# Shaping a nanobody interface against Omp10

The target was Omp10, an outer membrane lipoprotein from Mesorhizobium. The site spanned several strands and neighboring loops, where charged and polar side chains lay beside hydrophobic ones. The binder was a nanobody (VHH) of 116 residues.

Target sequence: MTIARKLLSAAAAASLLAAAACTTTGPSEPPAAAAPKGVEGNWIDGTGQAVSTFSSGKYTTVAAQTGEKFAEGTYTMTGATSLEITGTSLIRQTPIHTNCLLVSINQLNCTDAAGKNFVFTRRS

Starting binder sequence: QLQLVESGGGLVQAGGSLRLSCTASGSEYSMGWFRQGPGKEREFVAYIPVDGIFKYYADSVKGRFTISRDNAKNTLYLQMNSLKSEDTAVYYCAARDKKTKKITVWGKGTRVTVSS

Predicted starting complex, target first:
């Protein structure tokens, strides 16, 4: 991020402000920390058998009935309403690479690495 | 230490059926079936949680294979119907370790050969 600068009184600060143009406050958010509150929370698939959670760049999936962990990984926002999930299915023992679109506050439309479409619905 | 022993493999004609069994030396494990075909990496087939009514399948076997368990006998089953040549593989029973929550306990496997 660039230095934010207000209009200043020119008289007393002119010589002191010459160096301020060289000062950098470069706010850069890590991609993993750019998770808007729109996607954070708990989501259920169309079968109702698993709950997926997005929180602070972390992705997990657990069995709805038992809490048994099925998958884990990370997610990154790739646009204002799009995200990419990268992880591992612990029960399938395969990589996960899924792209999702937040089409409403309560619905994610997702496509896995094989091109299979599925839907997450927000649970609470 | 948990031990898993598979049985029921054999030679079967395409379109046929076969039932695999896996006897566990202990109870209350989430369990599954994996397979490794000739020249391929091991792949997931099916999974059943210890308490779950729900069953999980690879897309390639949905509608043809059924996983089930008999907890009184500590036995896991895989009913395989409408077998295809691509189902030829060594089938492994597997269990999720209660402490690590990872599938780390494996049987020796049972061979299934589907002839055309």
């Amino acid at each position: 991020m660039t230095i934010a600068r207000k209009l200043l009184s020119a008289a007393a600060a002119a010589s002191l402000l010459a160096a301020a143009a060289c000062t950098t406050t470069g706010p850069s958010e890590p991609p993993a920390a750019a998770a808007p509150k729109g996607v954070e929370g708990n989501w259920i698939d169309g079968t109702g058998q698993a709950v997926s959670t997005f929180s602070s760049g972390k992705y997990t999936t657990v069995a709805a009935q038992t809490g048994e962990k099925f998958a884990e990984g990370t997610y990154t926002m790739t646009g204002a309403t799009s995200l990419e999930i990268t992880g591992t299915s612990l029960i399938r023992q395969t990589p996960i690479h899924t792209n999702c679109l937040l089409v409403s506050i309560n619905q994610l439309n997702c496509t896995d690495a094989a091109g299979k479409n599925f839907v997450f619905t927000r649970r609470s | 230490q948990l031990q898993l022993v598979e049985s029921g493999g054999g030679l079967v004609q395409a379109g046929g059926s076969l039932r695999l069994s896996c006897t566990a030396s202990g109870s209350e494990y989430s369990m599954g079936w994996f397979r490794q075909g000739p020249g391929k990496e091991r792949e997931f087939v099916a999974y059943i949680p210890v308490d779950g009514i729900f069953k999980y399948y690879a897309d390639s076997v949905k509608g043809r294979f059924t996983i089930s368990r008999d907890n009184a006998k500590n036995t896991l089953y895989l009913q395989m119907n409408s077998l295809k040549s691509e189902d030829t593989a060594v089938y492994y029973c597997a269990a999720r370790d209660k402490k690590t929550k990872k599938i780390t306990v494996w049987g020796k496997g049972t061979r299934v050969t589907v002839s055309s």

All structures and binding effects described here were predicted by computation, and none was measured. Residues are numbered sequentially along each chain, not by an antibody scheme. Each design was made from the best one so far, called the baseline, and compared with it.

## Polar contacts and the neighboring aromatic patch

With the swap R96L, predicted binding was greatly weakened relative to the baseline, the starting nanobody. The binder's Arg96 had rested against the target's Glu68, formed a salt bridge with it, and hydrogen-bonded to the backbone of target Lys69. Leucine can supply neither polar interaction, which probably explains why the variant could not be placed reliably on the target. The swap was dropped.

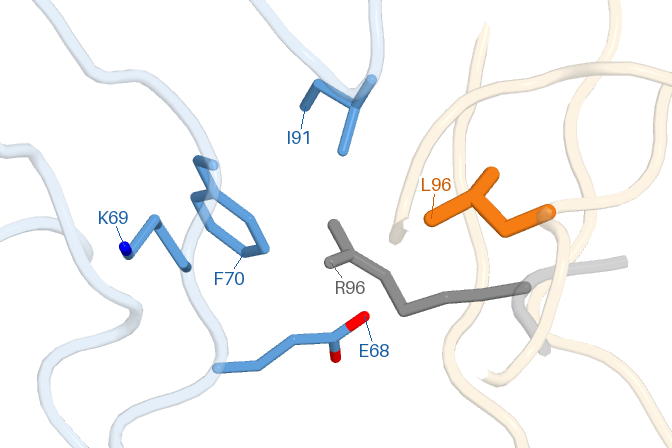
R96L near target Glu68, Lys69, Phe70 and Ile91, with the old side chain in gray, the new one in orange and target residues in blue. Only one of the repeated predictions is pictured each time, with dashes for its possible hydrogen bonds; the discussion ignores those that don't recur across predictions.

The S30D variant was predicted to lose much of its affinity and was also discarded. The hydroxyl of binder Ser30 had hydrogen-bonded to target Glu68. No dependable model of the new complex emerged, but aspartate would plausibly have replaced that bond with repulsion between negative charges.

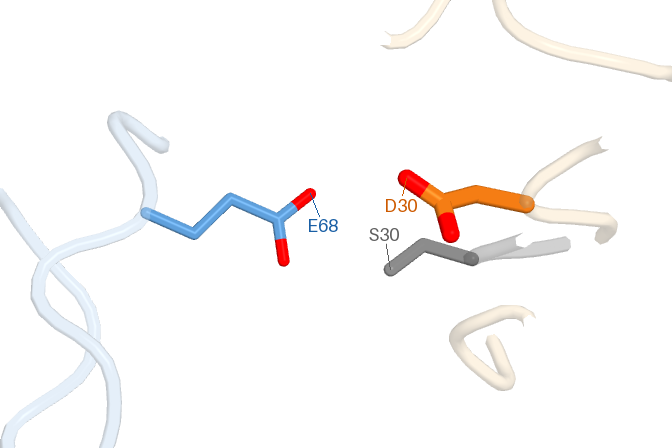
S30D beside target Glu68.

The binder bearing Y56T performed about like the baseline in the predictions. Its Tyr56 had lain against target Gln49 and Phe70, whereas threonine hydrogen-bonded to target Arg92. Binder Phe54 meanwhile traded contact with target Gln65 for Phe70. The gains may have offset the losses, and the baseline was retained.

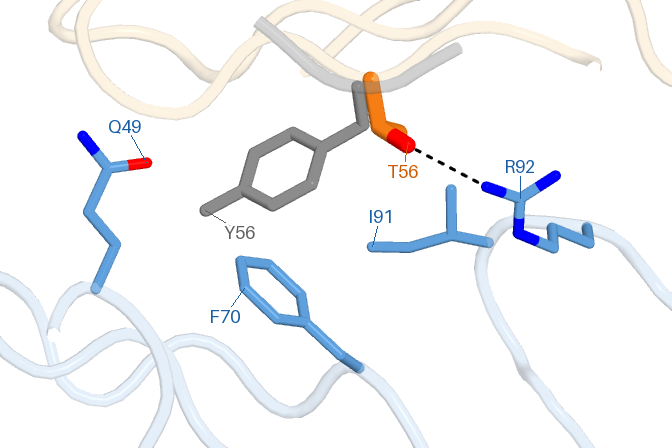
Y56T among target Gln49, Phe70, Ile91 and Arg92.

In the presence of R96H, modelled binding appeared diminished, and the binder's position was uncertain. Histidine is shorter than arginine and mostly uncharged at neutral pH, so it was probably a poor partner for target Glu68 and the Lys69 backbone. Arginine stayed.

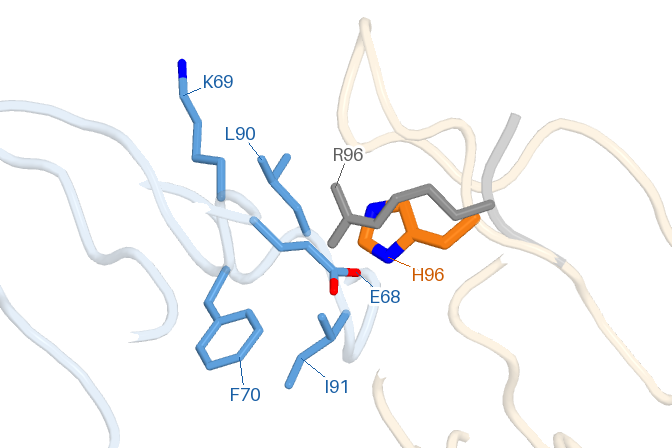
R96H near target Glu68, Lys69, Phe70 and Ile91.

For P49T and F54I together, predicted binding improved relative to the baseline. Binder Pro49 had only grazed target Glu68 and Phe70, whereas threonine settled against the Phe70 ring. Binder Phe54 had contacted target Gln49 and Gln65, whereas isoleucine met Gln49, Ala63 and Phe70. Binder Tyr56 also gained contact with target Ile91. Better coverage of this hydrophobic surface by compact, branched side chains was a likely cause, although neither swap could be credited alone. Both entered the new baseline.

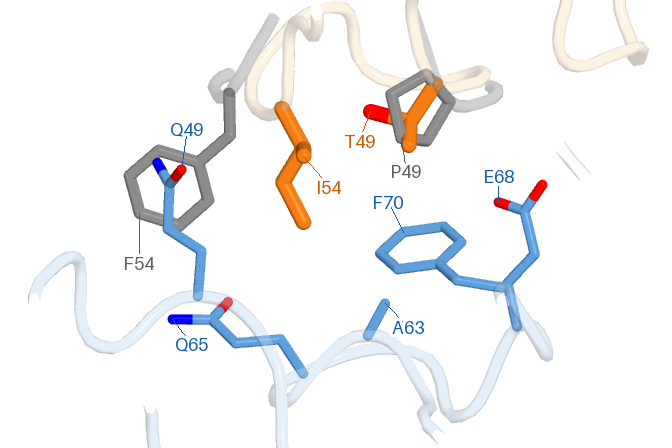
P49T and F54I with target Gln49, Ala63, Gln65, Glu68 and Phe70.

## The loops bearing target Ile91 and Glu68

The I103F variant lost predicted affinity. In the baseline, binder Ile103 touched target Gln93, and the larger phenylalanine reached Ile91 as well. Binder Tyr47 gained contact with target Phe70, and binder Arg96 with target Ile91, while binder Tyr56 lost its hold on Ile91. These mixed changes did not clearly explain the decline. The design was set aside.

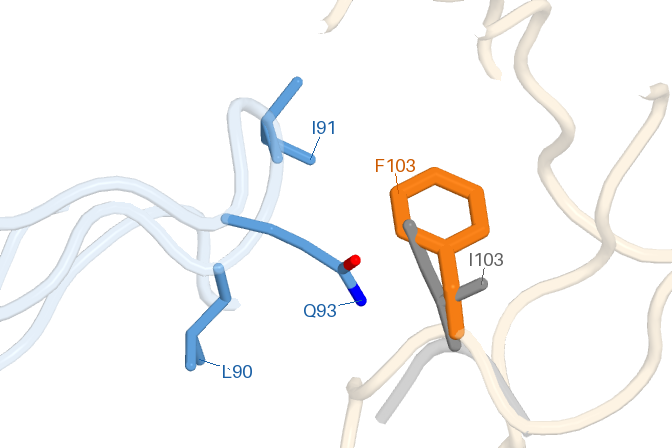
I103F beside target Leu90, Ile91 and Gln93.

The binder bearing E28T and D97R was computed to perform much like the baseline. Neither position contacted the target consistently, before or after. Elsewhere, binder Ser30 gained a backbone hydrogen bond to target Glu68, binder Thr49 came against Glu68, and binder Tyr47 met target Phe70. However, Glu68 lost its hydrogen bond from Tyr47 and its salt bridge with binder Arg96. These indirect effects may have cancelled, and the pair was not adopted.

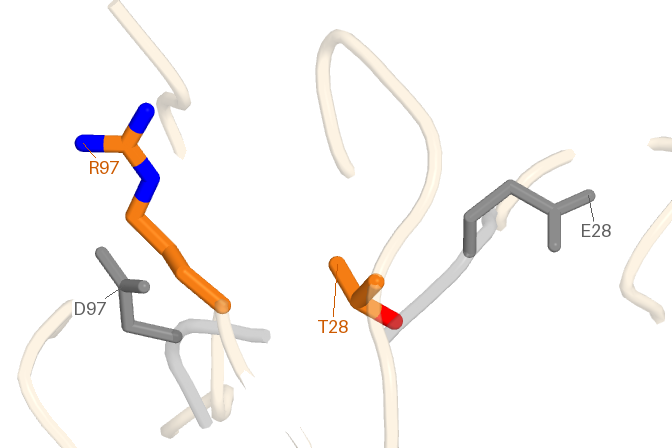
E28T and D97R, with no target residue close enough to be drawn.

With S30K present, predicted binding appeared sharply diminished, and no reliable bound arrangement was found. Lysine might seem a natural partner for target Glu68, but it is much longer than the serine that had hydrogen-bonded there. Since aspartate had also fared badly, size and hydrogen-bond geometry probably mattered more than charge. The binder kept Ser30.

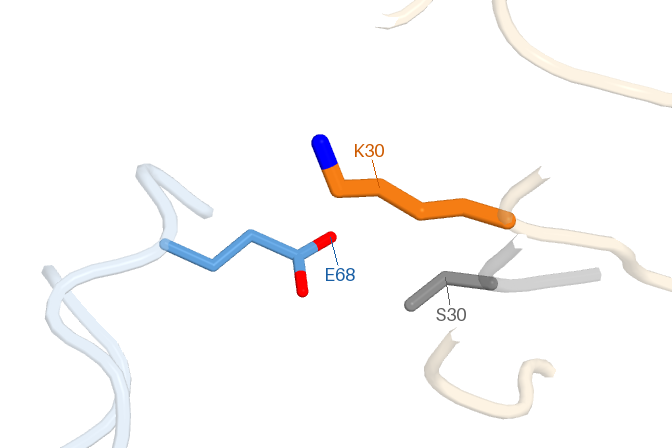
S30K beside target Glu68.

## The surface around target Phe70 and Gln49

For T49F, computed binding weakened relative to the baseline. The new ring touched target Ala63 and Glu68 in addition to Phe70, but its neighbors' contacts changed. Binder Ile54 exchanged target Phe70 for Gln65, and binder Phe44 lost contact with target Ile91. The bulky side chain may have crowded a surface that was already well filled, and threonine was retained.

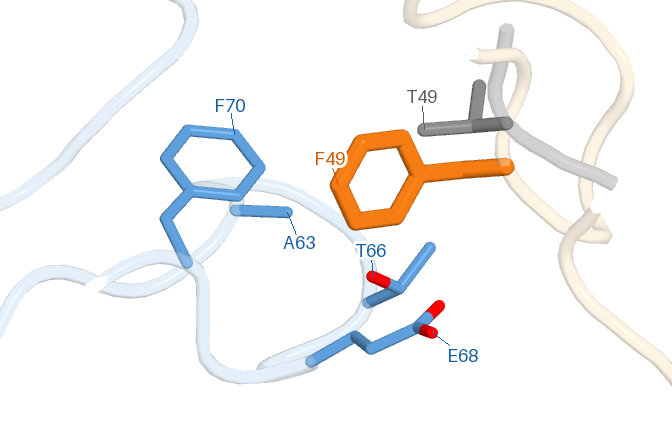
T49F among target Ala63, Thr66, Glu68 and Phe70.

The R96N variant was predicted to lose affinity and was not kept. Asparagine only brushed target Glu68, with no salt bridge and no hydrogen bond to the backbone of target Lys69. Polarity alone apparently could not replace the reach and charge of arginine.

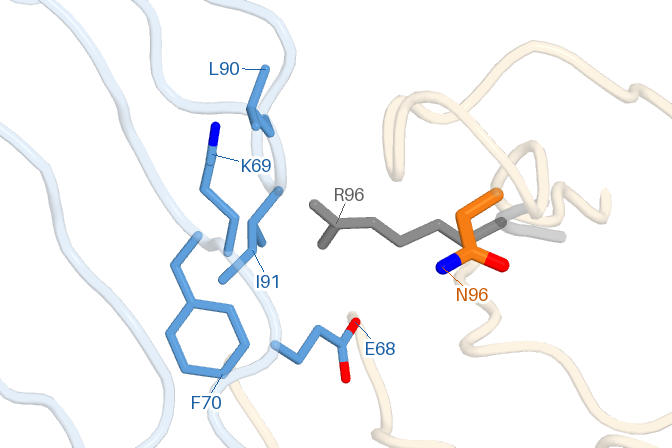
R96N near target Glu68, Lys69, Phe70 and Ile91.

The binder bearing I53M roughly matched the baseline in predicted binding. Isoleucine and methionine both made only glancing contact with target Gln49, suggesting that this position lay at the rim, where the exchange mattered little. The baseline stood.

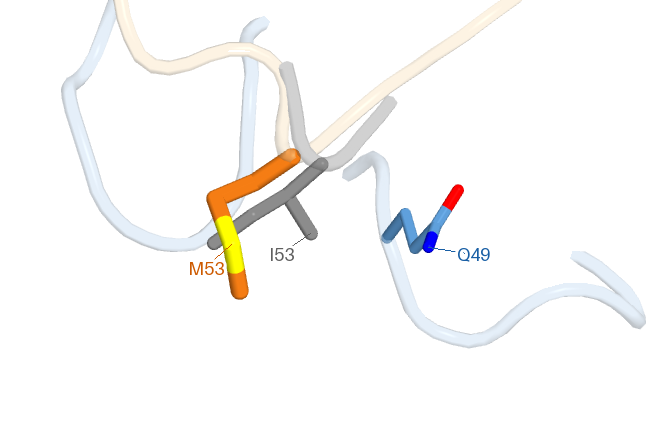
I53M beside target Gln49.

In the presence of Y47W, modelled binding appeared reduced. Binder Tyr47 had both hydrogen-bonded to target Glu68 and leaned on target Ile91. Tryptophan preserved the hydrophobic contact but not the hydrogen bond, which pointed to a role for the tyrosine hydroxyl. The swap was rejected.

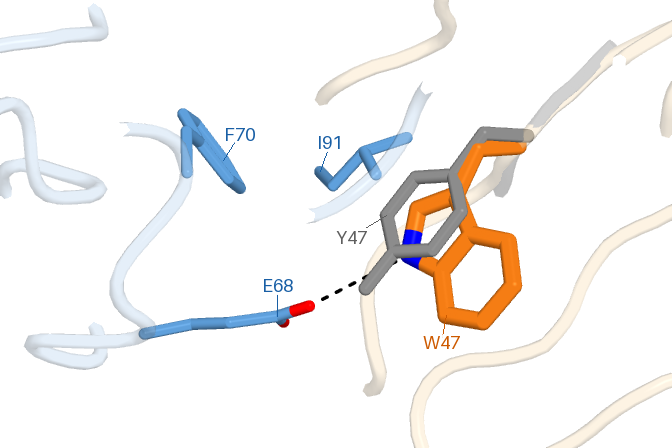
Y47W with target Glu68, Phe70 and Ile91.

For S30H combined with Y56L, predicted binding fell far below the baseline. Binder His30 still hydrogen-bonded to target Glu68 and also pressed against it. Binder Tyr56 had covered target Phe70 and Ile91, whereas leucine merely skimmed these residues and Gln49. Binder Thr49 lost its contact with Phe70 too. Looser hydrophobic packing, extra bulk at position 30, or both could have been responsible. Neither swap was carried forward.

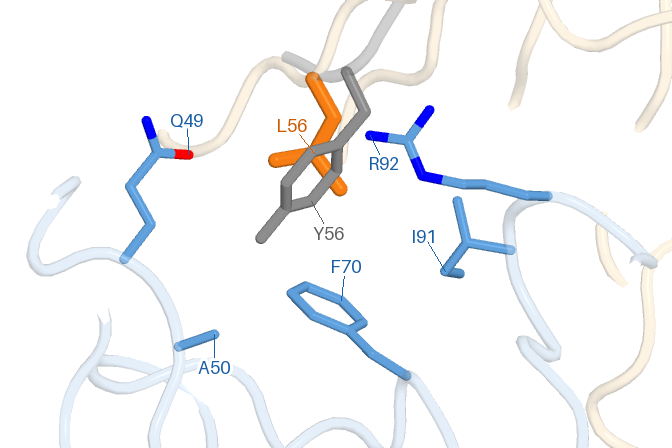
Y56L among target Gln49, Ala50, Phe70, Ile91 and Arg92.

## Binder residues in and around the polar network

The R96L variant, now made in the baseline containing Thr49 and Ile54, again suffered a large loss of predicted affinity. Leucine found no lasting contact with the target, so arginine's links to target Glu68 and Lys69 disappeared. Binder Ile103 also parted from target Gln93. The revised packing nearby evidently could not compensate, and arginine remained.

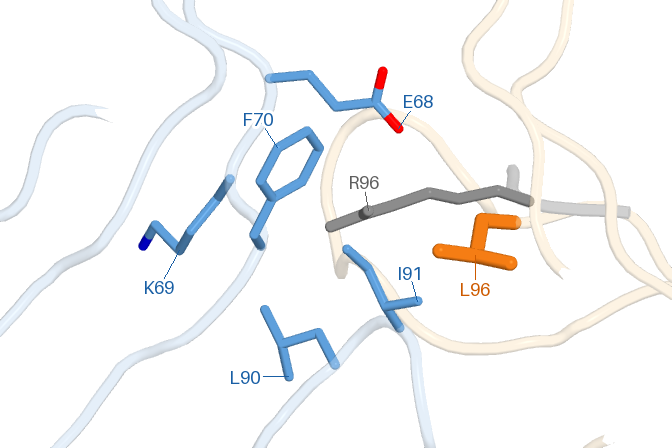
R96L near target Glu68, Lys69, Phe70, Leu90 and Ile91.

The binder bearing Y47A underperformed the baseline by a wide margin in the predictions, and its placement on the target was unresolved. Alanine lacks both the hydroxyl that had bonded to target Glu68 and the ring that had met target Ile91. The milder loss with tryptophan suggested that an aromatic ring had value of its own. Tyrosine was kept.

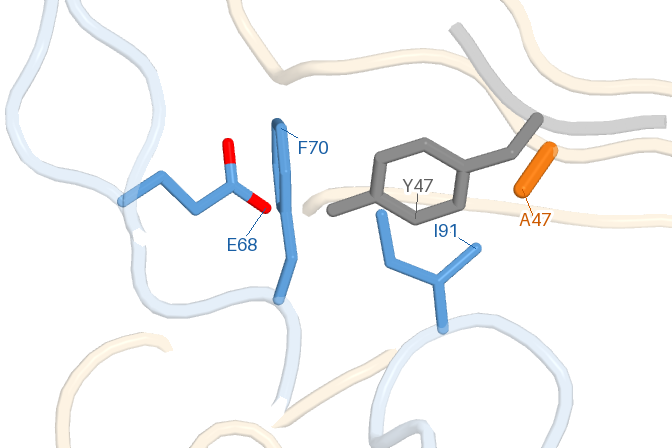
Y47A with target Glu68, Phe70 and Ile91.

In the presence of E28T alone, predicted binding appeared enhanced, and this design became the baseline. Neither glutamate nor threonine touched the target consistently, so the contacts did not explain the gain. Removing a negative charge from a binder loop that approached target Glu68 may have helped. The earlier pairing with D97R had been neutral, which suggested that D97R had offset the benefit.

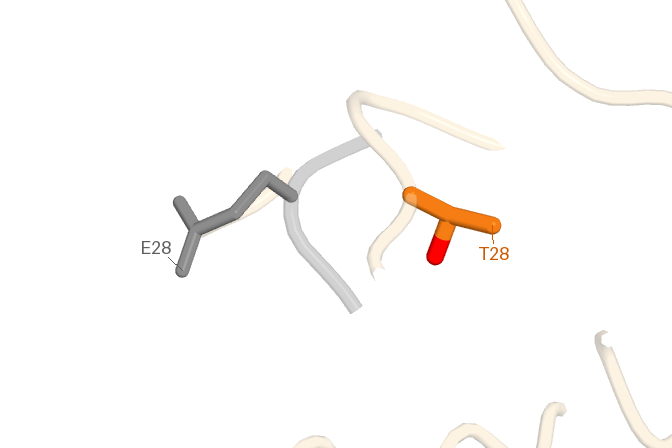
E28T, with no target residue close enough to be drawn.

For I103F, made this time in the baseline containing Thr28, computed binding improved, and the swap was carried forward. Phenylalanine again added target Ile91 to the existing contact with Gln93, and binder Lys101 now came to rest against target Lys69. Unlike before, binder Tyr56 kept its contact with Ile91, so the ring may have added packing without displacing a neighbor. The two backgrounds differed only at position 28, and how that reversed the outcome was unclear.

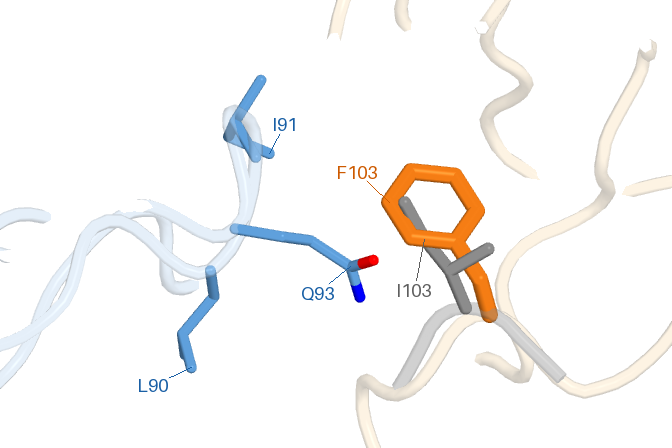
I103F beside target Leu90, Ile91 and Gln93.

The R96K variant lost affinity in the predictions. Lysine preserved both the salt bridge with target Glu68 and the hydrogen bond to the Lys69 backbone, yet binder Phe103 lost contact with target Ile91. Positive charge thus seemed insufficient, and the longer, flat-ended arginine may have better supported the surrounding packing. The baseline was unchanged.

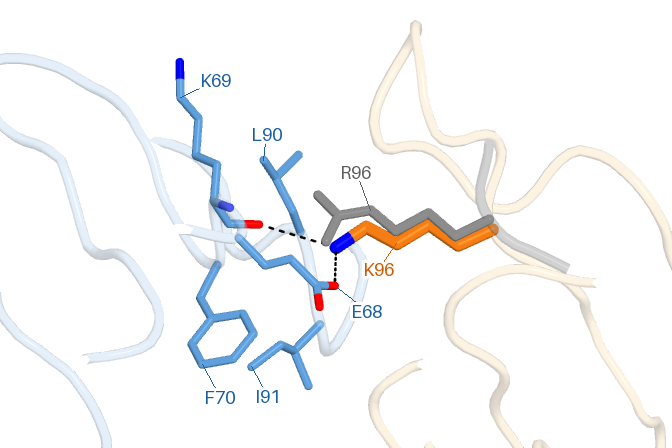
R96K near target Glu68, Lys69, Phe70 and Ile91.

The binder bearing Y29S was predicted to perform far worse than the baseline. Its Tyr29 had lain against target Glu68, whereas serine made no persistent contact, and binder Lys101 separated from target Lys69. The ring may have both covered Glu68 and braced the binder's loops. The swap was discarded.

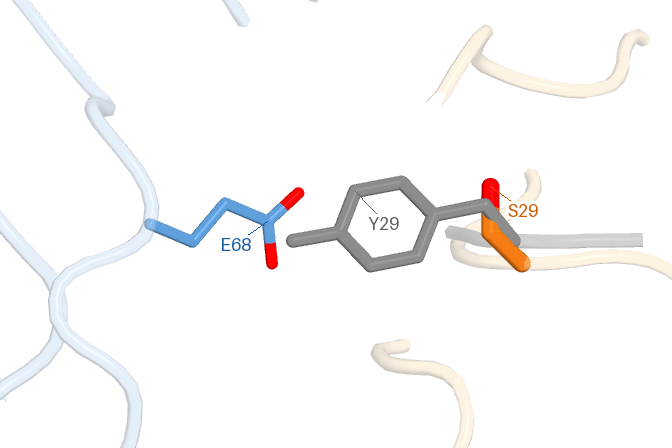
Y29S beside target Glu68.

## The interface as a whole

The best design carried E28T, P49T, F54I and I103F. Its predicted binding was far better than that of the starting nanobody, and its interface was modelled with confidence.

Final binder sequence: QLQLVESGGGLVQAGGSLRLSCTASGSTYSMGWFRQGPGKEREFVAYITVDGIIKYYADSVKGRFTISRDNAKNTLYLQMNSLKSEDTAVYYCAARDKKTKKFTVWGKGTRVTVSS

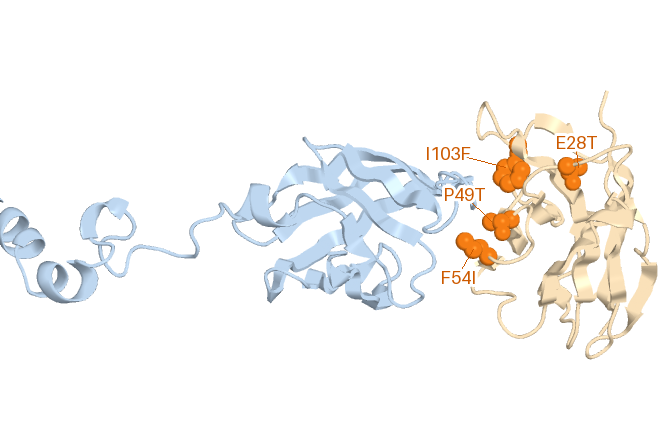
The whole final complex, with the target in pale blue, the binder in pale orange and the side chains that differ from the start as orange spheres.

The predictions favored a binder that surrounded target Glu68 with a particular set of side chains. These were an aromatic ring at position 29, a small hydroxyl-bearing serine at 30, a tyrosine at 47 that also reached target Ile91, and an arginine at 96 that also bonded to the backbone of target Lys69. Every design that replaced one of them fared worse.

The predictions also favored close packing over target Phe70 and Ile91. Compact, branched Thr49 and Ile54 served as a pair, alongside the binder's Tyr56, although threonine at 56 had been tolerated in the starting nanobody. Phe103 helped only once neutral Thr28 was present. Binder Phe34, Phe44 and the Tyr57 backbone met the target stretch from Ile91 to Gln93, and binder Asp59 formed a salt bridge with target Lys116, but these positions were never varied.

The changes to avoid, according to the predictions, were charged side chains at binder position 30, loss of the ring at 29 or the tyrosine at 47, a bulky ring at 49, and replacement of Arg96, even by lysine.